# Designing a minibinder against ThiS

The target is the thiamine biosynthesis protein ThiS from the Terrabacteria group.

Target sequence: MLTLNHQKIAYHPNETVYALLKRTHFSTTFVAVEVNGRLIKRENFEQEVIPERATIEVFSIVGGG

Starting binder sequence: MSKKEKRRVRKRAVGIFRNNPKDLRKLSKAFGGKSEERALEILDYMLYNQSDSILKKLKKKLKEYDGSIGFFDFLRNFILEVQ

Modelled complex:
């Protein structure tokens, strides 16, 4: 179980920030991502693994496209 | 683009929001109601992560910005155009 932008979603073990953005259909450009209140550098999206029960915020100017 | 030039583009965009309270409130709202200072930090971070090609285009587009529309909408239109 994760929280993404105040909505609960399924937890996937060993999922990176990049993989989460892809399966939830966020752009991987023009976004900022916080995991448990920490901004994740885009260079680390492919390495940062999301812990179970994390709270994630994805910030975008263009909502949903 | 040099790192210095890229930083200038980011700081120019941040500065425009800082000088336009209505647009800054729109940015804060788009970022989930974060404080205005946090919203500017998030914006700077978001732009920091962009490619040289996109930042060159933004630099050119910023020269055209004359305030005829709000800057939030100006930036949103730019993002839609280059995505």
């Amino acid at each position: 179980m994760l929280t993404l932008n105040h909505q609960k979603i399924a937890y996937h073990p060993n999922e990176t920030v990049y993989a989460l953005l892809k399966r939830t259909h966020f752009s991987t450009t023009f976004v900022a991502v916080e995991v448990n209140g920490r901004l994740i550098k885009r260079e680390n999206f492919e390495q940062e693994v999301i812990p179970e029960r994390a709270t994630i915020e994805v910030f975008s100017i263009v909502g949903g496209g | 683009m040099s790192k210095k030039e890229k930083r200038r583009v980011r700081k120019r965009a941040v500065g425009i929001f800082r000088n336009n309270p209505k647009d800054l409130r729109k940015l804060s709202k788009a970022f989930g109601g974060k404080s205005e200072e946090r919203a500017l930090e998030i914006l700077d971070y978001m732009l920091y992560n962009q490619s040289d090609s996109i930042l060159k285009k933004l630099k050119k587009k910023l020269k055209e910005y004359d305030g005829s529309i709000g800057f939030f909408d100006f930036l949103r239109n730019f993002i839609l155009e280059v995505q």

All structures here are computed rather than measured, so every effect on binding is a prediction.

## The target's Phe30 and Ile61 patch and its margins

The first variant, M46N/Q50K, is expected to be a far weaker binder than the starting design. Originally, binder Met46 rests against target Phe30, Val31 and Ile61, and binder Gln50 also meets that phenylalanine. The variant cannot be placed reliably on the target, so its contacts are unknown. A polar asparagine may suit this nonpolar surface poorly, but the lysine could share the blame. The starting sequence remains the working design.

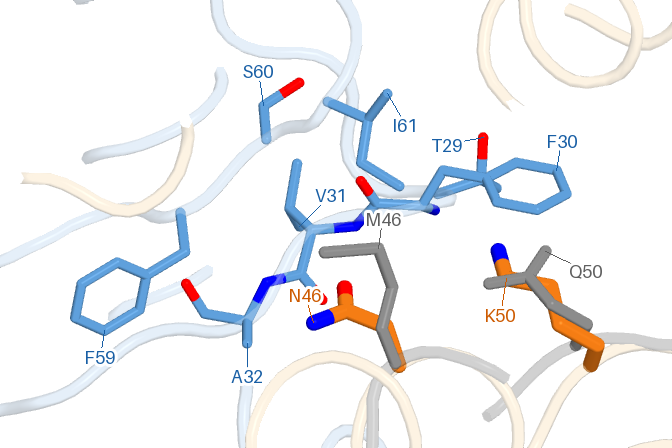
M46N/Q50K overlaid on the earlier design's pose near target Phe30, Val31 and Ile61, with old side chains gray, new ones orange and target residues blue. Throughout, dashed lines are the polar contacts of just the one model drawn; the description keeps to bonds found in a majority of the models.

With R76K, predicted binding is about the same. Arginine and lysine both lie against target Ile61 from binder helix 5, and their long, positively charged side chains appear interchangeable here. Binder Phe78 picks up a contact with target Phe30 to no evident benefit, and the variant is set aside.

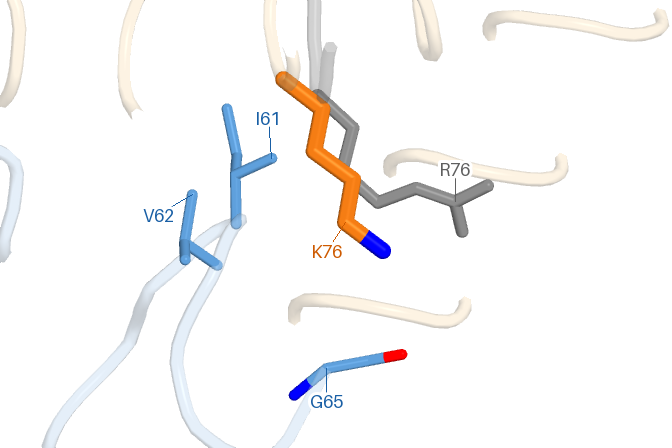
R76K beside target Ile61 and Val62.

I54Y/F78I ranks worse than the working design. In binder helix 4, Tyr54 touches target Phe30 as the isoleucine does, while position 78 in helix 5 loses its glancing contact with that ring. Tyrosine may be too bulky or polar for the site, or Phe78 may help support the binder's fold. Neither replacement is kept.

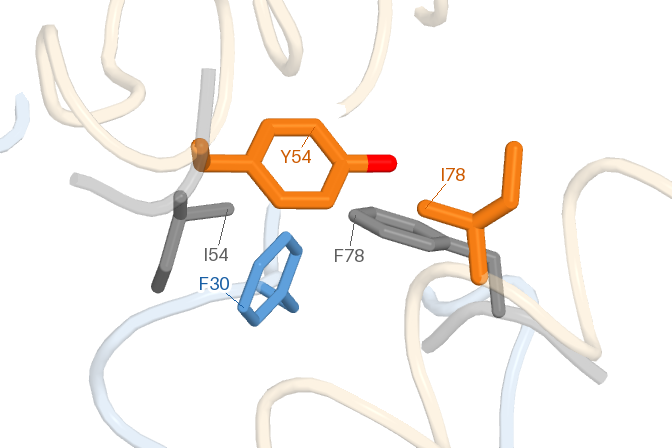
I54Y/F78I near target Phe30.

Y45R/Q50R brings a predicted loss. Tyr45, in binder helix 3, lies along target Leu39, Ile40 and Lys41 and hydrogen-bonds to the backbone of the latter two. Arg45 retains only the contacts with the leucine and lysine. Binder Arg50 keeps its contact with target Phe30 and bonds to the backbone of target Thr29, but also comes close to target Arg42. Adding positive charge beside the target's own positive residues is a plausible cause, and the pair is dropped.

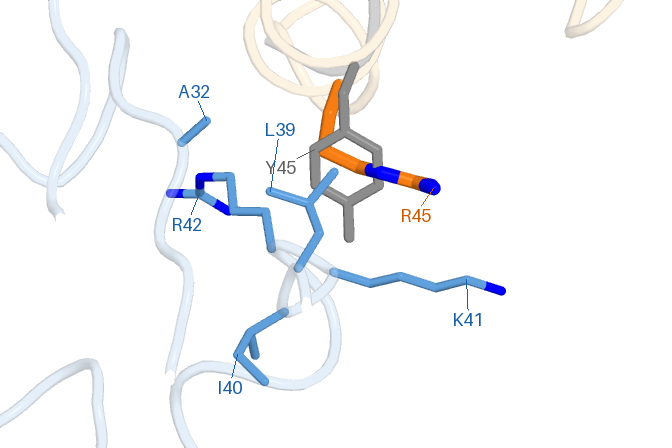
Y45R alongside target Leu39, Ile40, Lys41 and Arg42.

The helix 5 variant I79Q/L80V is predicted to bind more weakly. Binder Ile79 spans target Phe30, Ile61 and Val62, whereas Gln79 no longer reaches Ile61. Binder position 80 meets target Val62 with either side chain. Poorer nonpolar packing at 79 seems the likelier explanation, although the replacements are not tested separately. The working design stays as it is.

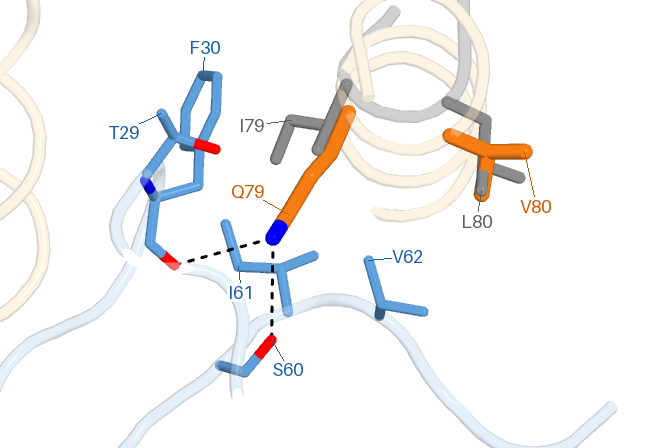
I79Q/L80V with target Phe30, Ile61 and Val62.

## Around the target's Glu57 to Ser60 segment

G32H/R76K is expected to be a stronger binder. Gly32, in a binder loop, has no lasting contact with the target. His32 hydrogen-bonds to target Glu57 and the backbone of Val58, and leans against Phe59 on the same strand. Binder Lys76 touches target Val62 as well as Ile61. Because R76K alone makes little difference, the gain probably comes from histidine, whose ring offers both polar atoms and a flat packing surface. Both replacements enter the working design.

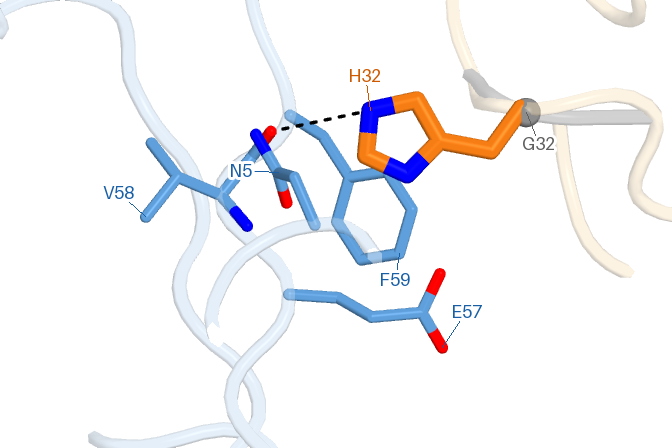
G32H next to target Glu57, Val58 and Phe59.

K29L leaves the ranking essentially unchanged. Neither lysine nor leucine at this position in binder helix 2 engages the target consistently, which probably explains why removing the charge matters so little. Lys29 stays.

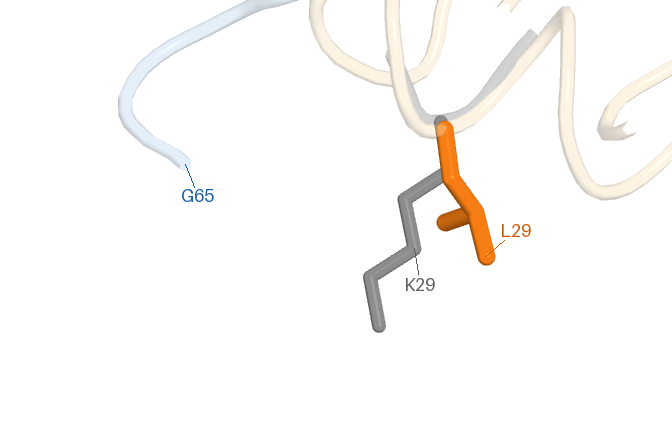
K29L with target Gly65.

One residue along, A30T gives neither a predicted gain nor a loss. Binder Ala30 grazes target Ser60, and Thr30 only brushes target Ser60 and Ile61. Elsewhere, binder Gln83 forms hydrogen bonds with target Ser27 and Thr29, but such bonds at a chain end may merely replace bonds to water. The replacement is not adopted.

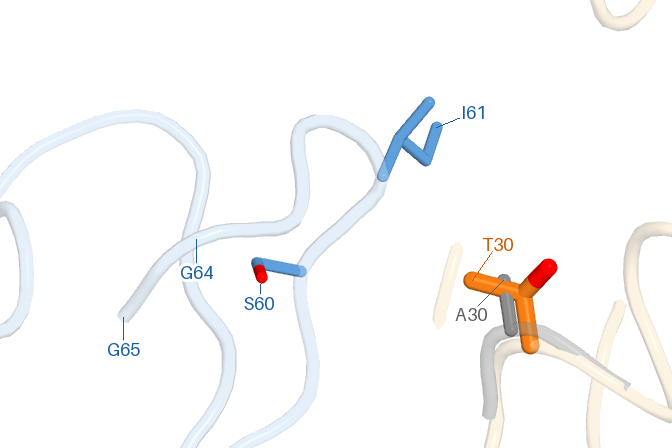
A30T near target Ser60 and Ile61.

## Binder helix 3 and its neighbors

R38H/I54M ranks about level with the working design. Binder Arg38 forms a salt bridge with target Glu34 and lies against target Leu39, while His38 offers only a hydrogen bond to the glutamate. Binder Met54 preserves the contact with target Phe30. Each position keeps part of its chemistry, which may be enough, though opposing effects could also cancel. Neither replacement is carried forward.

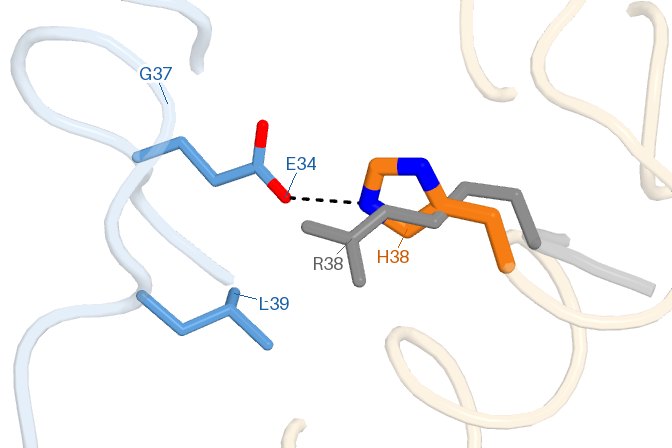
R38H facing target Glu34, Gly37 and Leu39.

H32R/M46I is predicted to bind about as tightly as the working design. Binder Arg32 gives up the histidine's contacts with target Glu57, Val58 and Phe59 and meets target Asn5 instead. Binder Ile46 adds target Ala32 to the methionine's Phe30 and Val31, while binder Lys76 loses touch with target Ile61. Better packing at 46 might offset a loss at 32, or arginine might be an adequate substitute. The working design is unchanged.

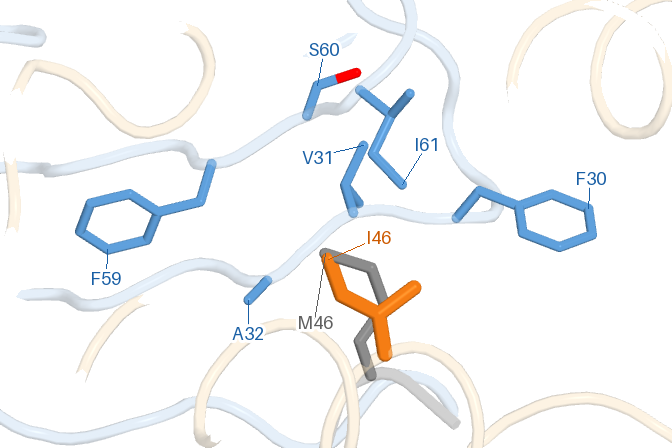
M46I among target Phe30, Val31 and Ala32.

M46L/Q50I yields a predicted gain. Binder Leu46 covers target Phe30 and Val31, just as methionine does. In the following loop, Ile50 keeps the contact with target Phe30, and its backbone hydrogen-bonds to target Arg42. Along helix 3, binder Glu41 now meets target Leu39, and binder Tyr48 bonds to target Glu43. Branched nonpolar side chains may fit around the phenylalanine better and help seat the helix, but neither replacement can be credited alone. Both join the working design.

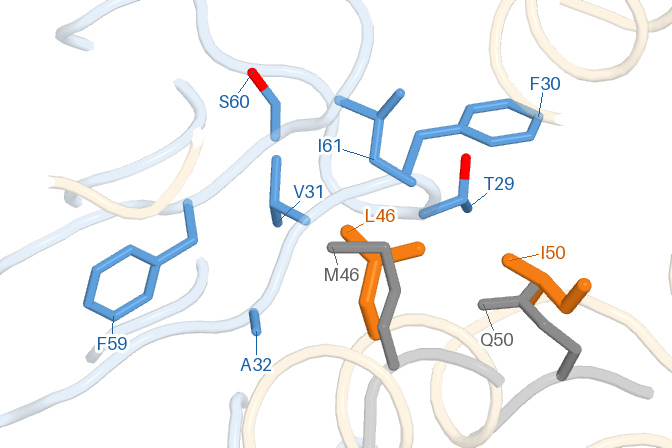
M46L/Q50I around target Phe30 and Val31.

With Y45A, the binder is predicted to bind more tightly. In the working design, Tyr45 still touches target Leu39, Ile40 and Lys41, but lacks its original hydrogen bonds to their backbone. Ala45 reaches only target Leu39, and binder Glu41 slips back from that leucine. These reduced contacts do not explain the gain. One possibility is that a small residue with a strong preference for helices lets helix 3 sit more comfortably. Ala45 is carried forward.

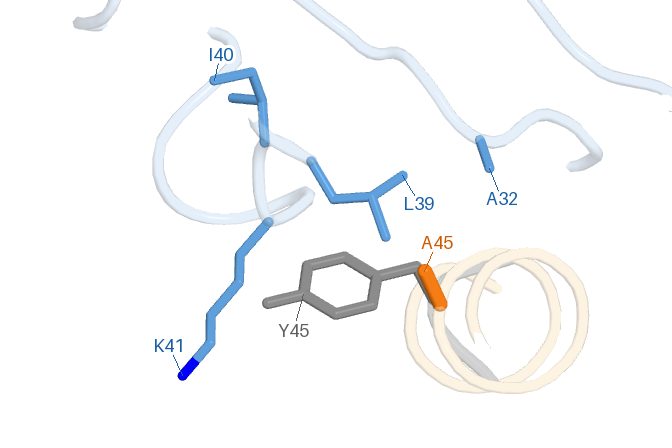
Y45A opposite target Leu39, Ile40 and Lys41.

F31N/A45E ranks far worse. Binder Phe31 extends from its loop across target Phe59, Ser60 and Ile61, whereas Asn31 meets only Phe59. Binder Glu45 touches target Ala32 and Leu39 and forms a salt bridge with target Lys41. Losing the aromatic ring probably leaves nonpolar surface uncovered, though a larger, charged residue at 45 may carry its own cost. The new salt bridge does not rescue the pair, which is discarded.

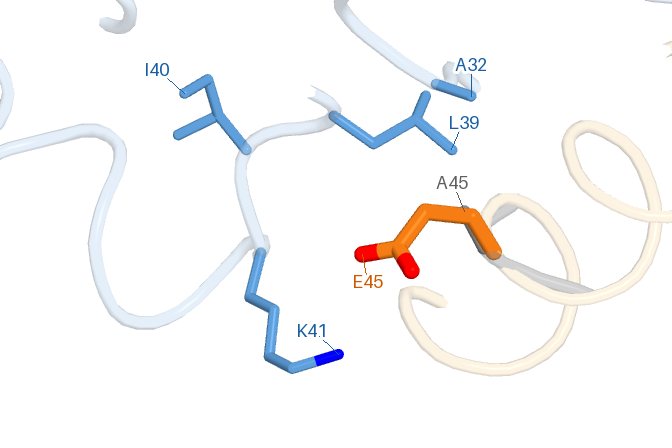
A45E with target Ala32, Leu39 and Lys41.

## The rim of the interface and the binder's ends

H32G/I54T is expected to be a weaker binder. Returning binder position 32 to glycine removes the hydrogen bonds to target Glu57 and Val58, together with the contact on target Phe59. Binder Thr54 still touches target Phe30, but is smaller and more polar than isoleucine. The result agrees with a useful role for His32, although threonine may contribute to the loss. His32 and Ile54 remain.

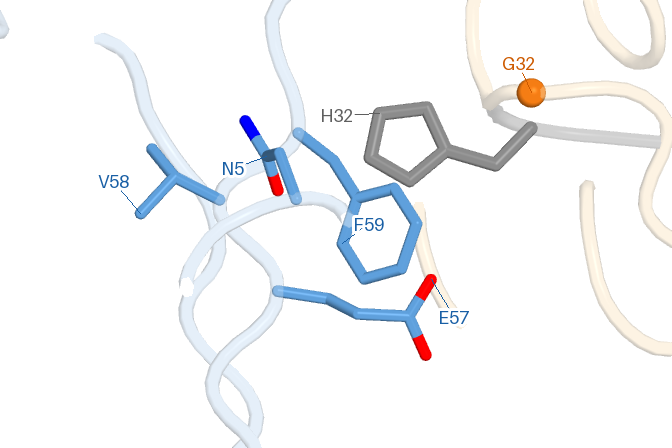
H32G beside target Glu57, Val58 and Phe59.

For L27I/K34E, the outcome is a predicted loss. Binder position 27, in helix 2, contacts target Ile61 with either side chain. In the loop beyond it, Lys34 forms a salt bridge with target Glu57 and rests on target Phe59, while the new glutamate loses the bridge and only skims the ring. Binder Arg38 also lets go of target Gly37 and Leu39. Reversing a charge beside an acidic target residue is the likelier cause, and neither replacement is kept.

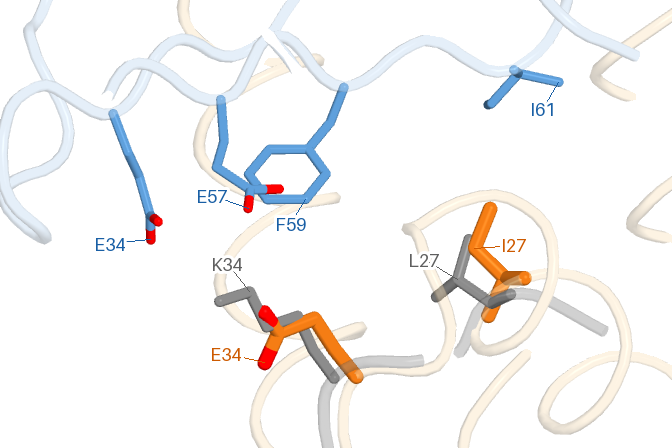
L27I/K34E near target Glu57, Phe59 and Ile61.

K34H/Y48D is predicted to bind more weakly. Binder His34 still meets target Phe59, but makes a hydrogen bond to target Glu57 in place of the salt bridge. In helix 3, binder Tyr48 lies against target Lys41 and Glu43 and bonds to the latter, whereas the short Asp48 scarcely reaches target Arg42. Either change could account for the result, so the working design retains Lys34 and Tyr48.

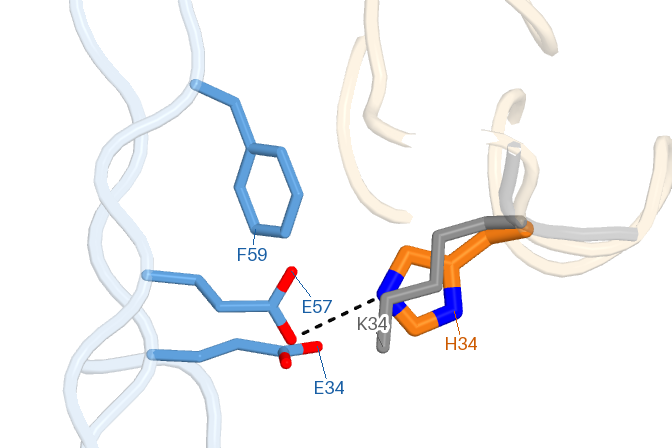
K34H with target Glu34, Glu57 and Phe59.

R7K makes no appreciable difference to predicted binding. This position in binder helix 1 has no stable target contact before or after, and the replacement preserves its positive charge. Arg7 stays.

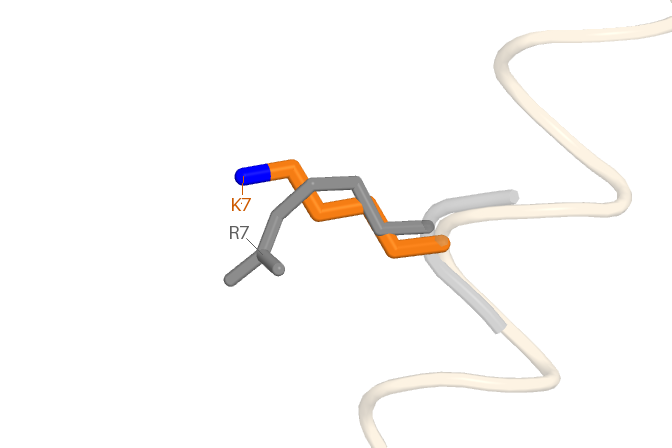
R7K, with no target residue close enough to be drawn.

E41F/Q83P ranks worse. Binder Phe41 settles against target Leu39, which the glutamate only grazes, but binder Arg38 loses its own contact with that leucine and its bond to the backbone of target Gly37. At the binder's C-terminus, proline gives up the contact that Gln83 makes with target Phe30. The new ring may displace a useful neighbor, or proline may disturb the end of the chain. The pair is not adopted.

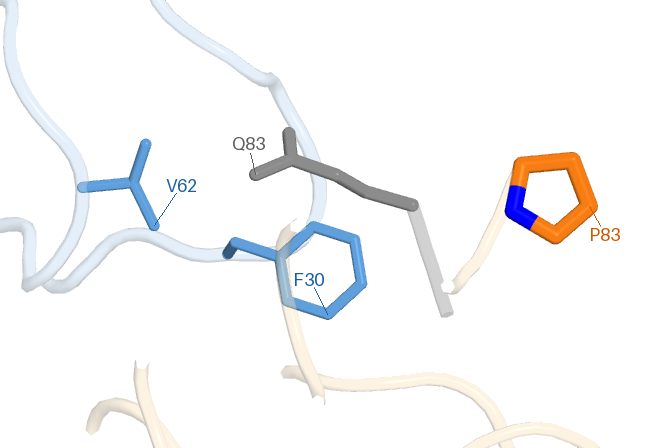
Q83P near target Phe30 and Val62.

## The whole interface

The best design overall is G32H/Y45A/M46L/Q50I/R76K. It ranks far better than the starting design, and its interface is predicted with confidence.

Final binder sequence: MSKKEKRRVRKRAVGIFRNNPKDLRKLSKAFHGKSEERALEILDALLYNISDSILKKLKKKLKEYDGSIGFFDFLKNFILEVQ

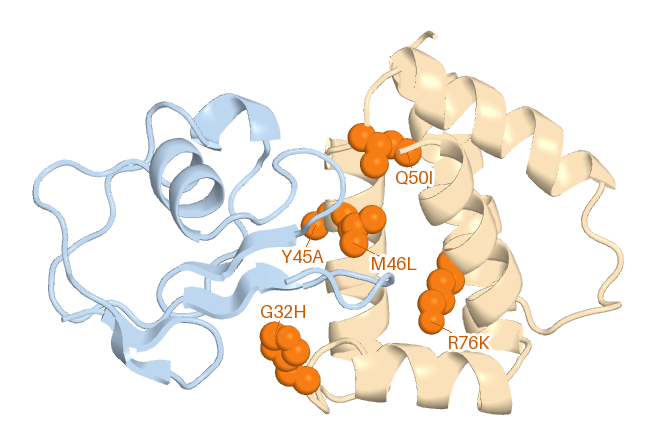
The final complex, with the target pale blue, the binder pale orange and side chains that differ from the start shown as orange spheres.

The predictions favor nonpolar cover over target Phe30, Val31, Phe59, Ile61 and Val62. Binder Leu46, Ile50, Ile54, Ile79 and Val82 surround target Phe30 with aliphatic side chains. Binder Leu27, Phe31, Phe72, Leu75 and Ile79 gather around target Ile61, while binder Phe31 and Ile42 cover target Phe59. Lysine and arginine appear to serve equally at binder position 76.

At the rim, the predictions favor complementary polar groups: binder His32 and Lys34 facing target Glu57, a hydrogen-bond donor at binder position 38 for target Glu34, and binder Tyr48 reaching target Glu43. At binder position 45, opposite target Leu39, small alanine is preferred to tyrosine despite making less contact.

The same predictions argue against polar replacements at binder positions 31, 46, 54 and 79, acidic residues at binder positions 34 and 48, and added positive charge near target Lys41 and Arg42. They also disfavor a bulky ring at binder position 41 combined with proline at 83. All these cautions come from paired replacements, so each is less certain for a single position than for the pair tested.